Interviewer: A phenylalanine stands on one helix of this site, ringed by binder side chains. It belongs to a bacterial hydrogenase maturation protease, our target: MTGLEEELIGRLKGKRFGVVGIGNVIKGDDGAGCLVVERLGNGFPMPVVDCAEVPENYGGWVERRELEAVVYVDAVDFGGEPGEVRIIPLEKMMESATSTHNLSLHYMIRFLKEEWAGDALMVGIQPVSMEIGAEACEEVAAGAERLAGILRKAAG

The starting minibinder has 64 residues: GVEDVFREMVSAGREFKDAMQSGIGVPAAEKRVLAVKEKYKDDKNEDIIVALKIFNAFYEFFKQ

Computed backbone of the complex, before any changes:
């Protein structure tokens, strides 16, 4: 079991958790979060939503469902190998000024946690290219499949 | 600073959420939310712009 898998299962198993996929499917690897949602499918036993590029509109979605944890999935350039999956510490989201997704998500999580006691996780998938019209690359698709597999184990 | 503005938004949002859930004090709580929106509507700081957008999203969610 990988360190990523151990940490995700440790934080999620036995909890009612939700998955929020972030991104834009027409911009290549920027669709990574959306791809995870797709790979989980309609049979996944926990709440799942594709928020497109507007995660800031889904804080109420989390709170209303009485979730004990929420997993946000997005393409994040953390200098990893293509398709590498990593939990991104919330404090490092503040240090990154490169994406409006990161700033919006940071404040949304802070706002949410003023009343909500659950665990919020940001899971990044390392992109290669975000060119318009491209599909997600093979490595990113494999990363999304691995993450979906881990989330299924955490939900079971 | 930005932190004080964010805490003001949180406080107003919490008051409004609680009022909507109890049915008590809704007009006053909503007036406070709208005053906070007006106070910061033209602020140029990126953090405040984003925080206000999220504040409004929470307000709209609980208003329904």
């Amino acid at each position: 079991m990988t360190g990523l898998e151990e940490e995700l299962i440790g934080r999620l198993k036995g909890k009612r958790f939700g998955v929020v996929g972030i991104g834009n499917v027409i911009k290549g690897d920027d669709g990574a979060g959306c791809l995870v949602v797709e790979r989980l499918g309609n049979g996944f036993p926990m709440p799942v939503v594709d928020c497109a590029e507007v995660p800031e509109n889904y804080g109420g979605w989390v709170e209303r469902r009485e979730l004990e944890a929420v997993v946000y999935v997005d393409a994040v350039d953390f200098g990893g190998e293509p398709g590498e999956v990593r939990i991104i510490p919330l404090e490092k989201m503040m240090e990154s000024a490169t994406s409006t997704h990161n700033l919006s998500l940071h404040y949304m999580i802070r706002f949410l946690k003023e009343e909500w006691a659950g665990d919020a996780l940001m899971v990044g998938i390392q992109p290669v290219s975000m060119e318009i019209g491209a599909e997600a690359c093979e490595e990113v698709a494999a990363g999304a499949e691995r993450l979906a597999g881990i989330l299924r184990k955490a939900a079971g | 600073g930005v932190e004080d503005v964010f805490r003001e938004m949180v406080s107003a949002g919490r008051e409004f959420k609680d009022a909507m859930q109890s049915g008590i004090g809704v007009p006053a709580a909503e007036k406070r939310v709208l005053a906070v929106k007006e106070k910061y509507k033209d602020d140029k700081n990126e953090d405040i712009i984003v925080a206000l957008k999220i504040f409004n999203a929470f307000y709209e969610f609980f208003k329904q």

How do they meet?

Designer: The binder's first and third helices lie against that residue, target Phe111, and nearby Tyr107, with charged side chains around them. Every structure and outcome here is computed, not measured, and each effect comes from comparing predicted interfaces.

Interviewer: What happens when the binder takes Arg14Met, Ile54Lys and Ala57Gly together?

Designer: Arg14, on the first helix, forms salt bridges with target Glu114 and Glu115. On the third, Ile54 nestles among target Glu56, Ser104, Tyr107, Met108 and Phe111, while Ala57 grazes Glu56 and Asn57. Predicted affinity decreases sharply, and no reliable complex emerges. Lost salt bridges, a buried charge or a loosened helix could each contribute.

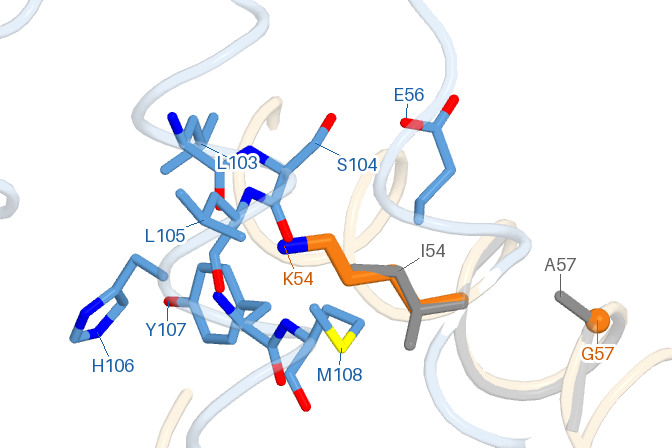
Ile54Lys and Ala57Gly near target Glu56, Tyr107 and Met108, with old side chains gray, new ones orange and target residues blue. Dashes in these pictures mark polar contacts in a single prediction; some don't hold up in repeat predictions, and the text doesn't count them.

Interviewer: And Ile54Phe alone?

Designer: That replaces the branched side chain against target Met108 and Phe111 with an aromatic ring. The predicted loss is large, with no dependable binding arrangement. Both residues are hydrophobic, so the likely problem is fitting a broad, rigid ring into this space.

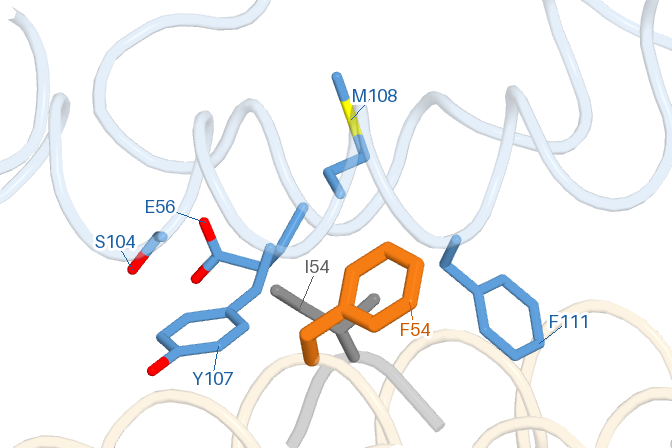
Ile54Phe among target Glu56, Ser104, Tyr107, Met108 and Phe111.

Interviewer: What about Gly13Leu, on the first helix?

Designer: Gly13 makes no consistent contact with the target. Predicted affinity increases, and this becomes the working design. Leu13 reaches target Phe111, and binder Asp18 no longer sits close to the like-charged target Glu115. Added packing may help, as may replacing glycine with a residue better suited to a helix.

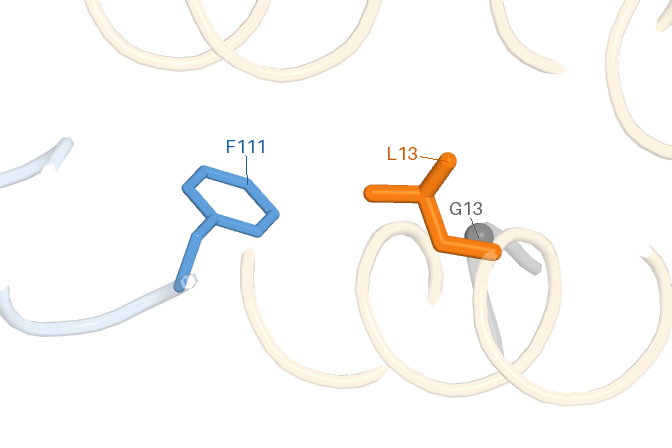
Gly13Leu beside target Phe111.

Interviewer: How does Glu3Arg fare?

Designer: Glu3, near the start of the first helix, forms a salt bridge with target Arg110. Reversing its charge brings a large predicted loss and leaves the binder's placement uncertain. Presumably an attraction has become a repulsion.

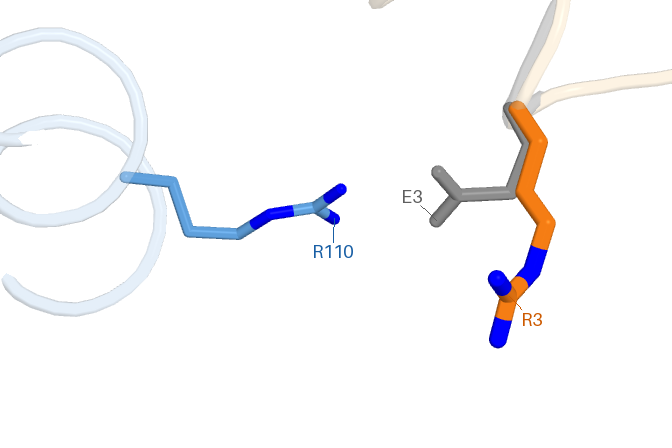
Glu3Arg near target Arg110.

Interviewer: Suppose Arg14Leu comes with Phe58Leu and Phe61Met.

Designer: Arg14 pairs with target Glu114 and Glu115. On the third helix, Phe58 rests against target Gly59, Gly60, Phe111 and Leu112, and Phe61 against Gly60, Trp61 and Arg64. Predicted affinity falls steeply, without a convincing complex. Salt bridges and aromatic surface go together, so I cannot separate their effects.

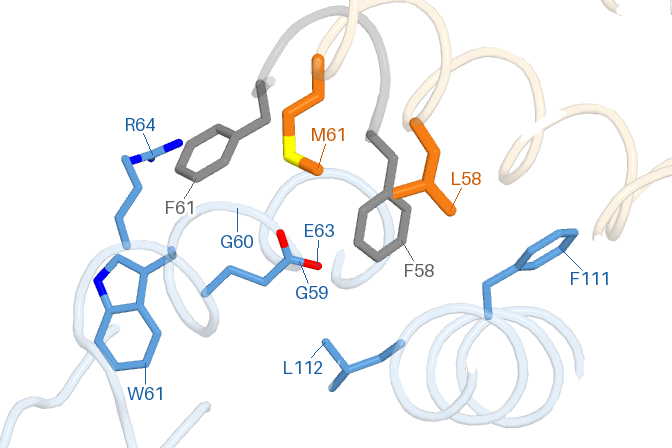
Phe58Leu and Phe61Met near target Gly59, Gly60, Arg64, Phe111 and Leu112.

Interviewer: What does Ala51Glu do?

Designer: Ala51 points from the third helix toward target Tyr107 and touches it. The result is a large predicted loss, and the binder finds no settled position. A carboxylate probably pays heavily for giving up water beside that aromatic surface.

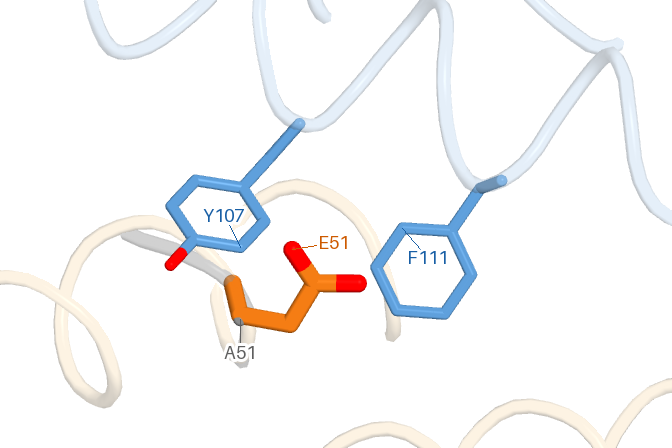
Ala51Glu near target Tyr107 and Phe111.

Interviewer: Take Leu13Glu, Glu46Asp and Asp47Asn as a group.

Designer: Leu13 touches target Phe111. Early in the third helix, Glu46 lies against target Leu103, and Asp47 hydrogen-bonds to Tyr107. Predicted affinity decreases greatly, with no trustworthy structure to inspect. A charge beside Phe111 is one suspect, but shortening residue 46 or neutralizing residue 47 could also matter.

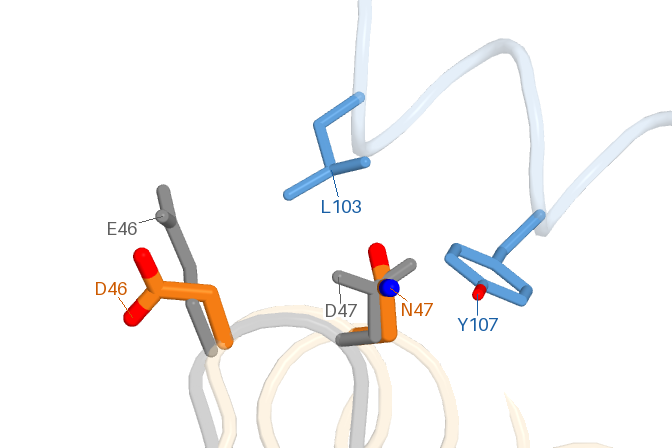
Asp47Asn and Glu46Asp near target Leu103 and Tyr107.

Interviewer: And Glu3Phe?

Designer: This puts an uncharged ring in place of the partner of target Arg110. The predicted loss is large, and the docking becomes unreliable. Since arginine and phenylalanine fare alike here, losing the acid may be enough, even without repulsion.

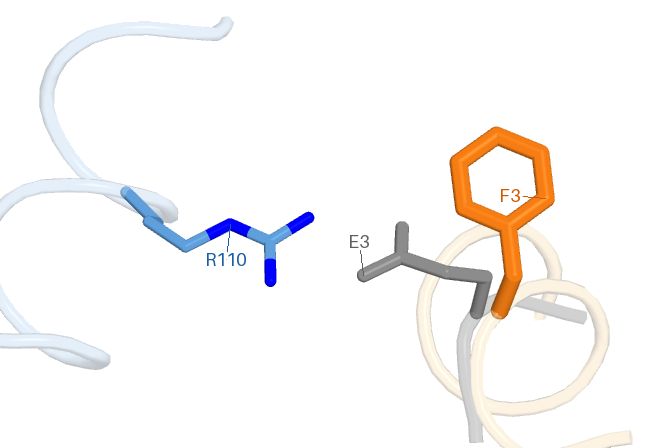
Glu3Phe near target Arg110.

Interviewer: One helical turn along, what of Phe6Glu?

Designer: Phe6 lies against target Tyr107, Arg110 and Phe111. Predicted affinity drops a long way, and no clear binding mode remains. Glutamate could in principle pair with Arg110, but that apparently cannot replace the ring's nonpolar packing.

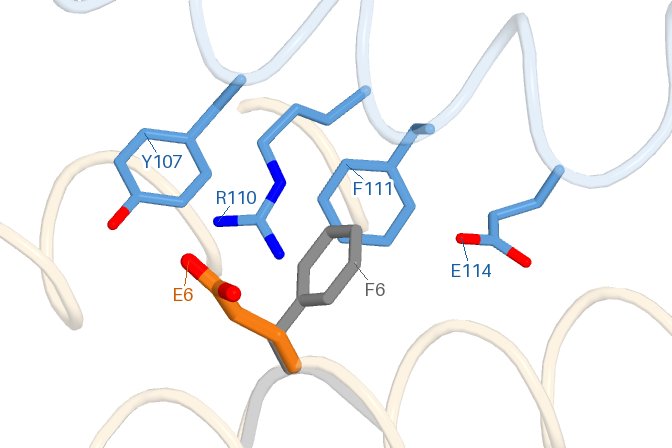
Phe6Glu near target Tyr107, Arg110, Phe111 and Glu114.

Interviewer: How about Phe58Asp?

Designer: Phe58 covers target Gly59, Gly60, Phe111 and Leu112. There is a large predicted loss, with the complex poorly defined. The change both removes a ring and brings negative charge to a largely nonpolar patch, and either might be responsible.

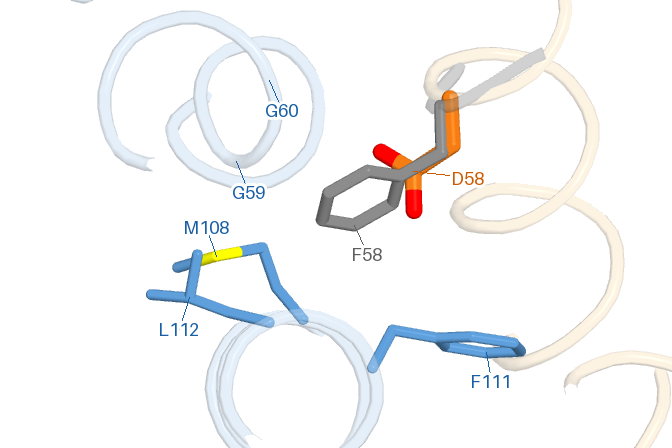
Phe58Asp near target Gly59, Gly60, Phe111 and Leu112.

Interviewer: What happens with Ala51Met?

Designer: Alanine's methyl group reaches only target Tyr107. This variant gives a predicted gain and is carried forward. Met51 touches both Tyr107 and Phe111, suggesting that a flexible, nonpolar chain suits a space where glutamate does not. Elsewhere, binder Phe61 gains contact with target Glu63, and binder Gln64 hydrogen-bonds to target Arg64. Binder Lys53 loses its salt bridge to Glu56, and binder Phe55 leaves Phe111.

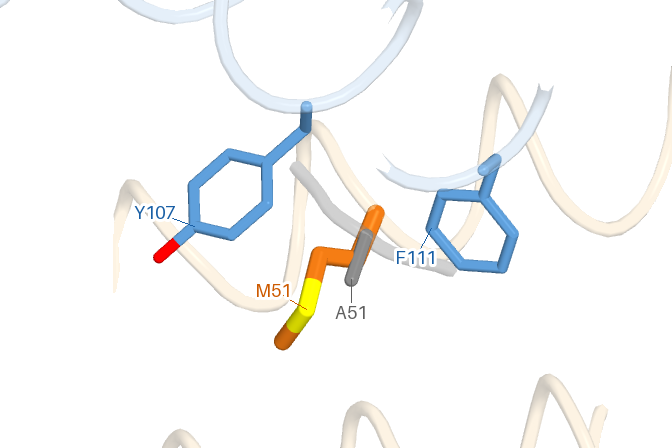
Ala51Met beside target Tyr107 and Phe111.

Interviewer: On that background, what does Phe6Asp do?

Designer: Phe6 now rests on target Arg110 and Phe111. Predicted affinity decreases drastically, leaving no credible arrangement. Both acids have the same effect here, which supports a need for nonpolar bulk.

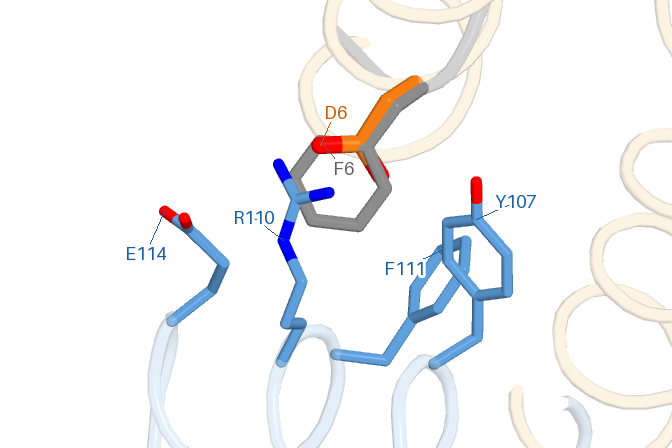
Phe6Asp near target Tyr107, Arg110, Phe111 and Glu114.

Interviewer: Consider Asp47Glu, Lys53Pro and Phe62Tyr, all on the third helix.

Designer: Asp47 touches and hydrogen-bonds to target Tyr107, Lys53 only brushes Glu56, and Phe62 leans on Glu63. Predicted affinity increases, so all three enter the working design. Glu47 keeps the hydrogen bond and also reaches target Leu103, while Tyr62 adds a hydrogen bond to Glu63. Pro53 has no lasting target contact, and binder Gln64 loses its bond to Arg64. The longer acid and new hydroxyl plausibly help, but neither is isolated, and proline usually strains a helix.

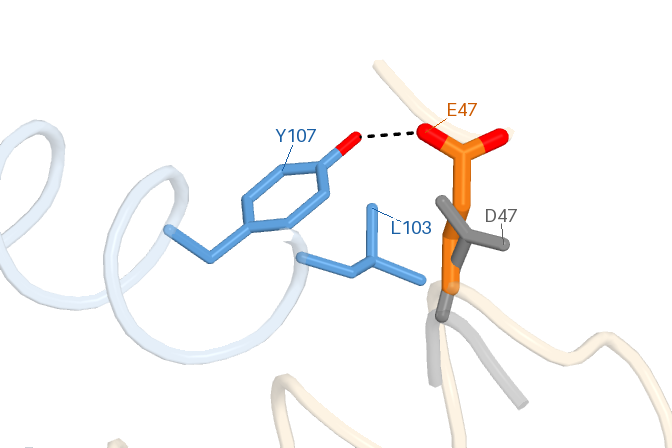
Asp47Glu beside target Leu103 and Tyr107.

Interviewer: What about Asp42Gly?

Designer: Asp42 sits in a binder loop, without regular target contact. Predicted affinity is essentially unchanged, so aspartate stays. Glycine makes no contact either, and although binder Ile54 picks up target Ser104, that brings no evident benefit.

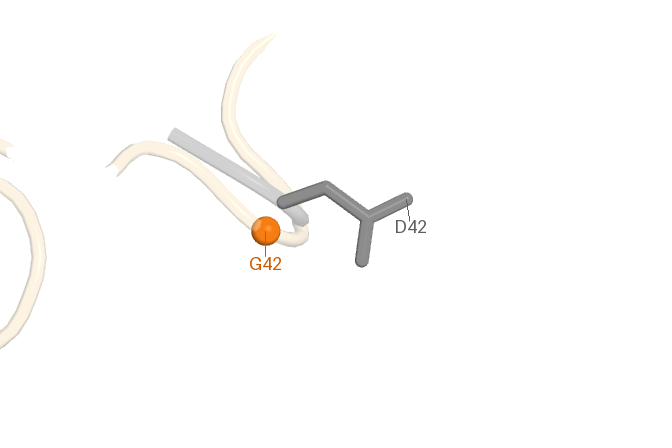
Asp42Gly, with no target residue close enough to be drawn.

Interviewer: How do Glu47Lys, Ile54Arg and Phe58Tyr work together?

Designer: Glu47 hydrogen-bonds to target Tyr107, Ile54 contacts Glu56, Tyr107, Met108 and Phe111, and Phe58 meets Gly59, Phe111 and Leu112. The combination is a predicted loss and is set aside. Lys47 reaches target Met94 but lacks the hydrogen bond. Arg54 forms a salt bridge with Glu56 and bonds to the Ser104 backbone, but leaves Tyr107. Tyr58 misses Leu112, and binder Lys17 loses its salt bridge to target Glu63. The new polar contacts seem not to repay what is given up.

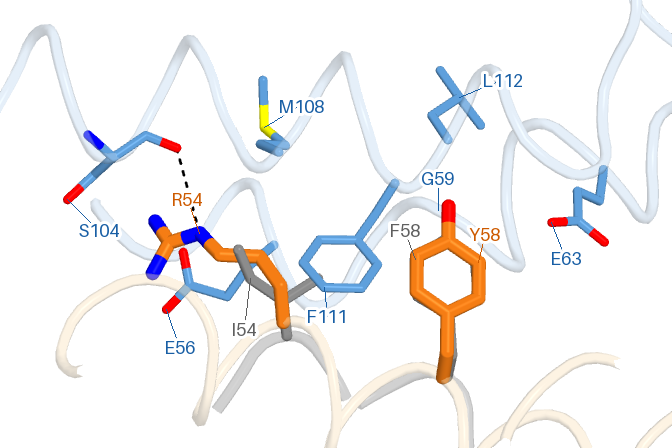
Ile54Arg and Phe58Tyr among target Glu56, Gly59, Ser104, Met108 and Phe111.

Interviewer: And Asn45Asp?

Designer: Asn45 lies in the loop before the third helix and does not steadily touch the target. There is no appreciable predicted gain or loss, and the working design keeps asparagine. Aspartate also stays clear of the target, which probably explains why its charge matters little.

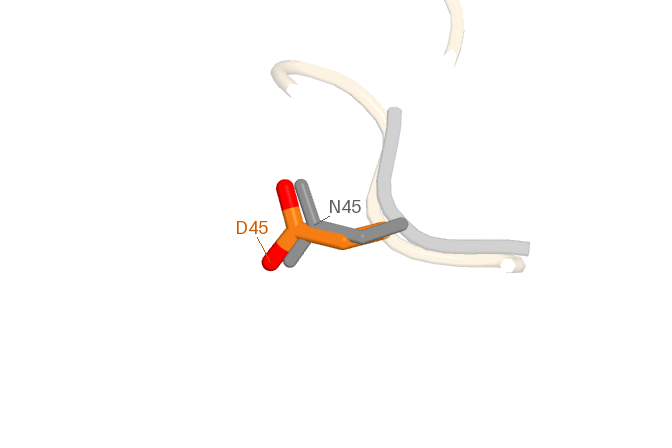
Asn45Asp, with no target residue near enough to show.

Interviewer: What comes of Leu13Gln, Asp43Ser and Phe58Asn?

Designer: Leu13 and Phe58 both contact target Phe111, and Phe58 also meets Gly59 and Leu112. Asp43 is a loop residue with no steady partner. Together the changes yield a predicted gain, and all are kept. Gln13 only skims target Phe111 and Glu115, Asn58 scarcely reaches Phe111, and Ser43 stays clear. These contacts do not explain the gain. The ring at 58 is dispensable in this setting, though, hinting that charge was the trouble with aspartate there.

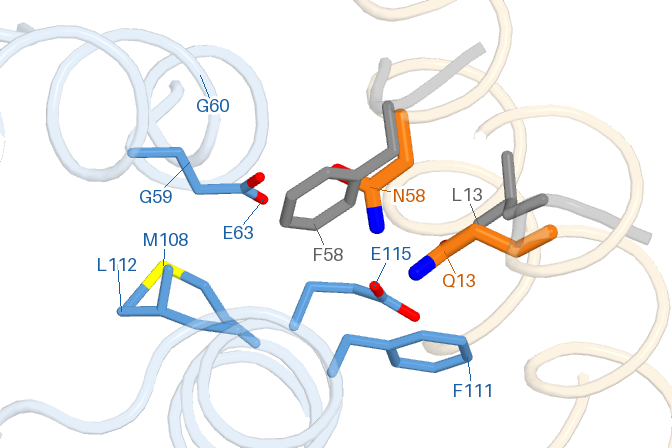
Phe58Asn and Leu13Gln near target Gly59, Phe111, Leu112 and Glu115.

Interviewer: What about Glu46His, Met51Trp and Ile54Met?

Designer: Glu46 hydrogen-bonds to target Thr100 and touches Leu103. Met51 spans Tyr107 and Phe111, and Ile54 meets those rings, Glu56 and Met108. Predicted affinity decreases substantially. His46 trades its old partners for Tyr107, Trp51 keeps both rings and bonds to the Tyr107 backbone, and Met54 exchanges Tyr107 for Leu112. Binder Gln13 and Val50 gain contacts, but Phe6 leaves Tyr107 and Arg7 loses a salt bridge to target Glu114. Tryptophan's bulk may shift the helices, though no single change can be blamed.

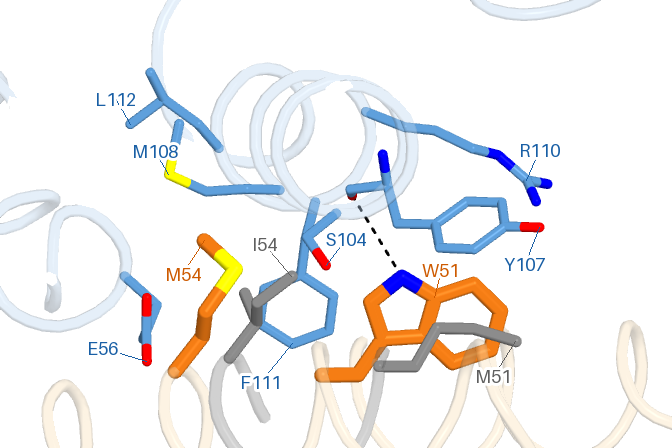
Ile54Met and Met51Trp near target Glu56, Tyr107, Met108, Phe111 and Leu112.

Interviewer: Which design comes out best overall?

Designer: The one carrying Gly13Gln, Asp43Ser, Asp47Glu, Ala51Met, Lys53Pro, Phe58Asn and Phe62Tyr relative to the start. Its predicted affinity is far higher, and its interface is modelled with confidence.

Its sequence is: GVEDVFREMVSAQREFKDAMQSGIGVPAAEKRVLAVKEKYKDSKNEEIIVMLPIFNANYEFYKQ

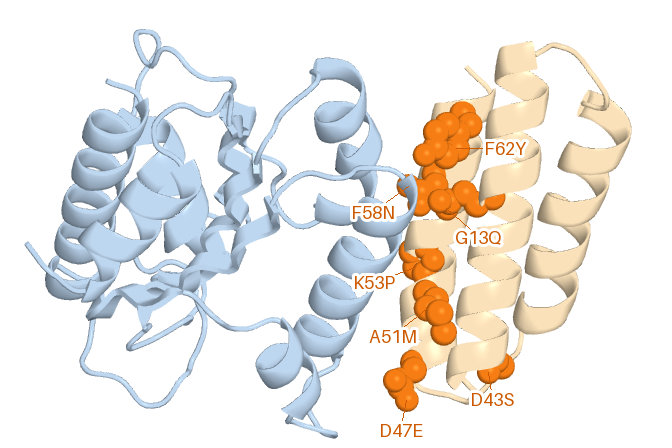
The final complex, with the target pale blue, the binder pale orange and side chains that differ from the start as orange spheres.

Interviewer: So what does this target want from a binder?

Designer: The predictions favor nonpolar cover around target Tyr107 and Phe111: phenylalanine at binder position 6, flexible methionine at 51 and branched isoleucine at 54, supported by Met9, Val10 and Val50. Around that core, they favor an acid at 3 facing target Arg110.

The best design also sets Arg7, Arg14 and Lys17 against the target's acidic Glu114, Glu115 and Glu63. Its Glu46 and Glu47 hydrogen-bond to target Thr100 and Tyr107, while Phe61 and Tyr62 lie against Glu63. Those choices are less certain, since none is tested alone. Positions 13 and 58 can accept neutral amides, and the loop changes at 42 and 45 make little difference.

The predictions argue against acids at 6, 51 or 58, a rigid ring at 54, and giving up the acid at 3.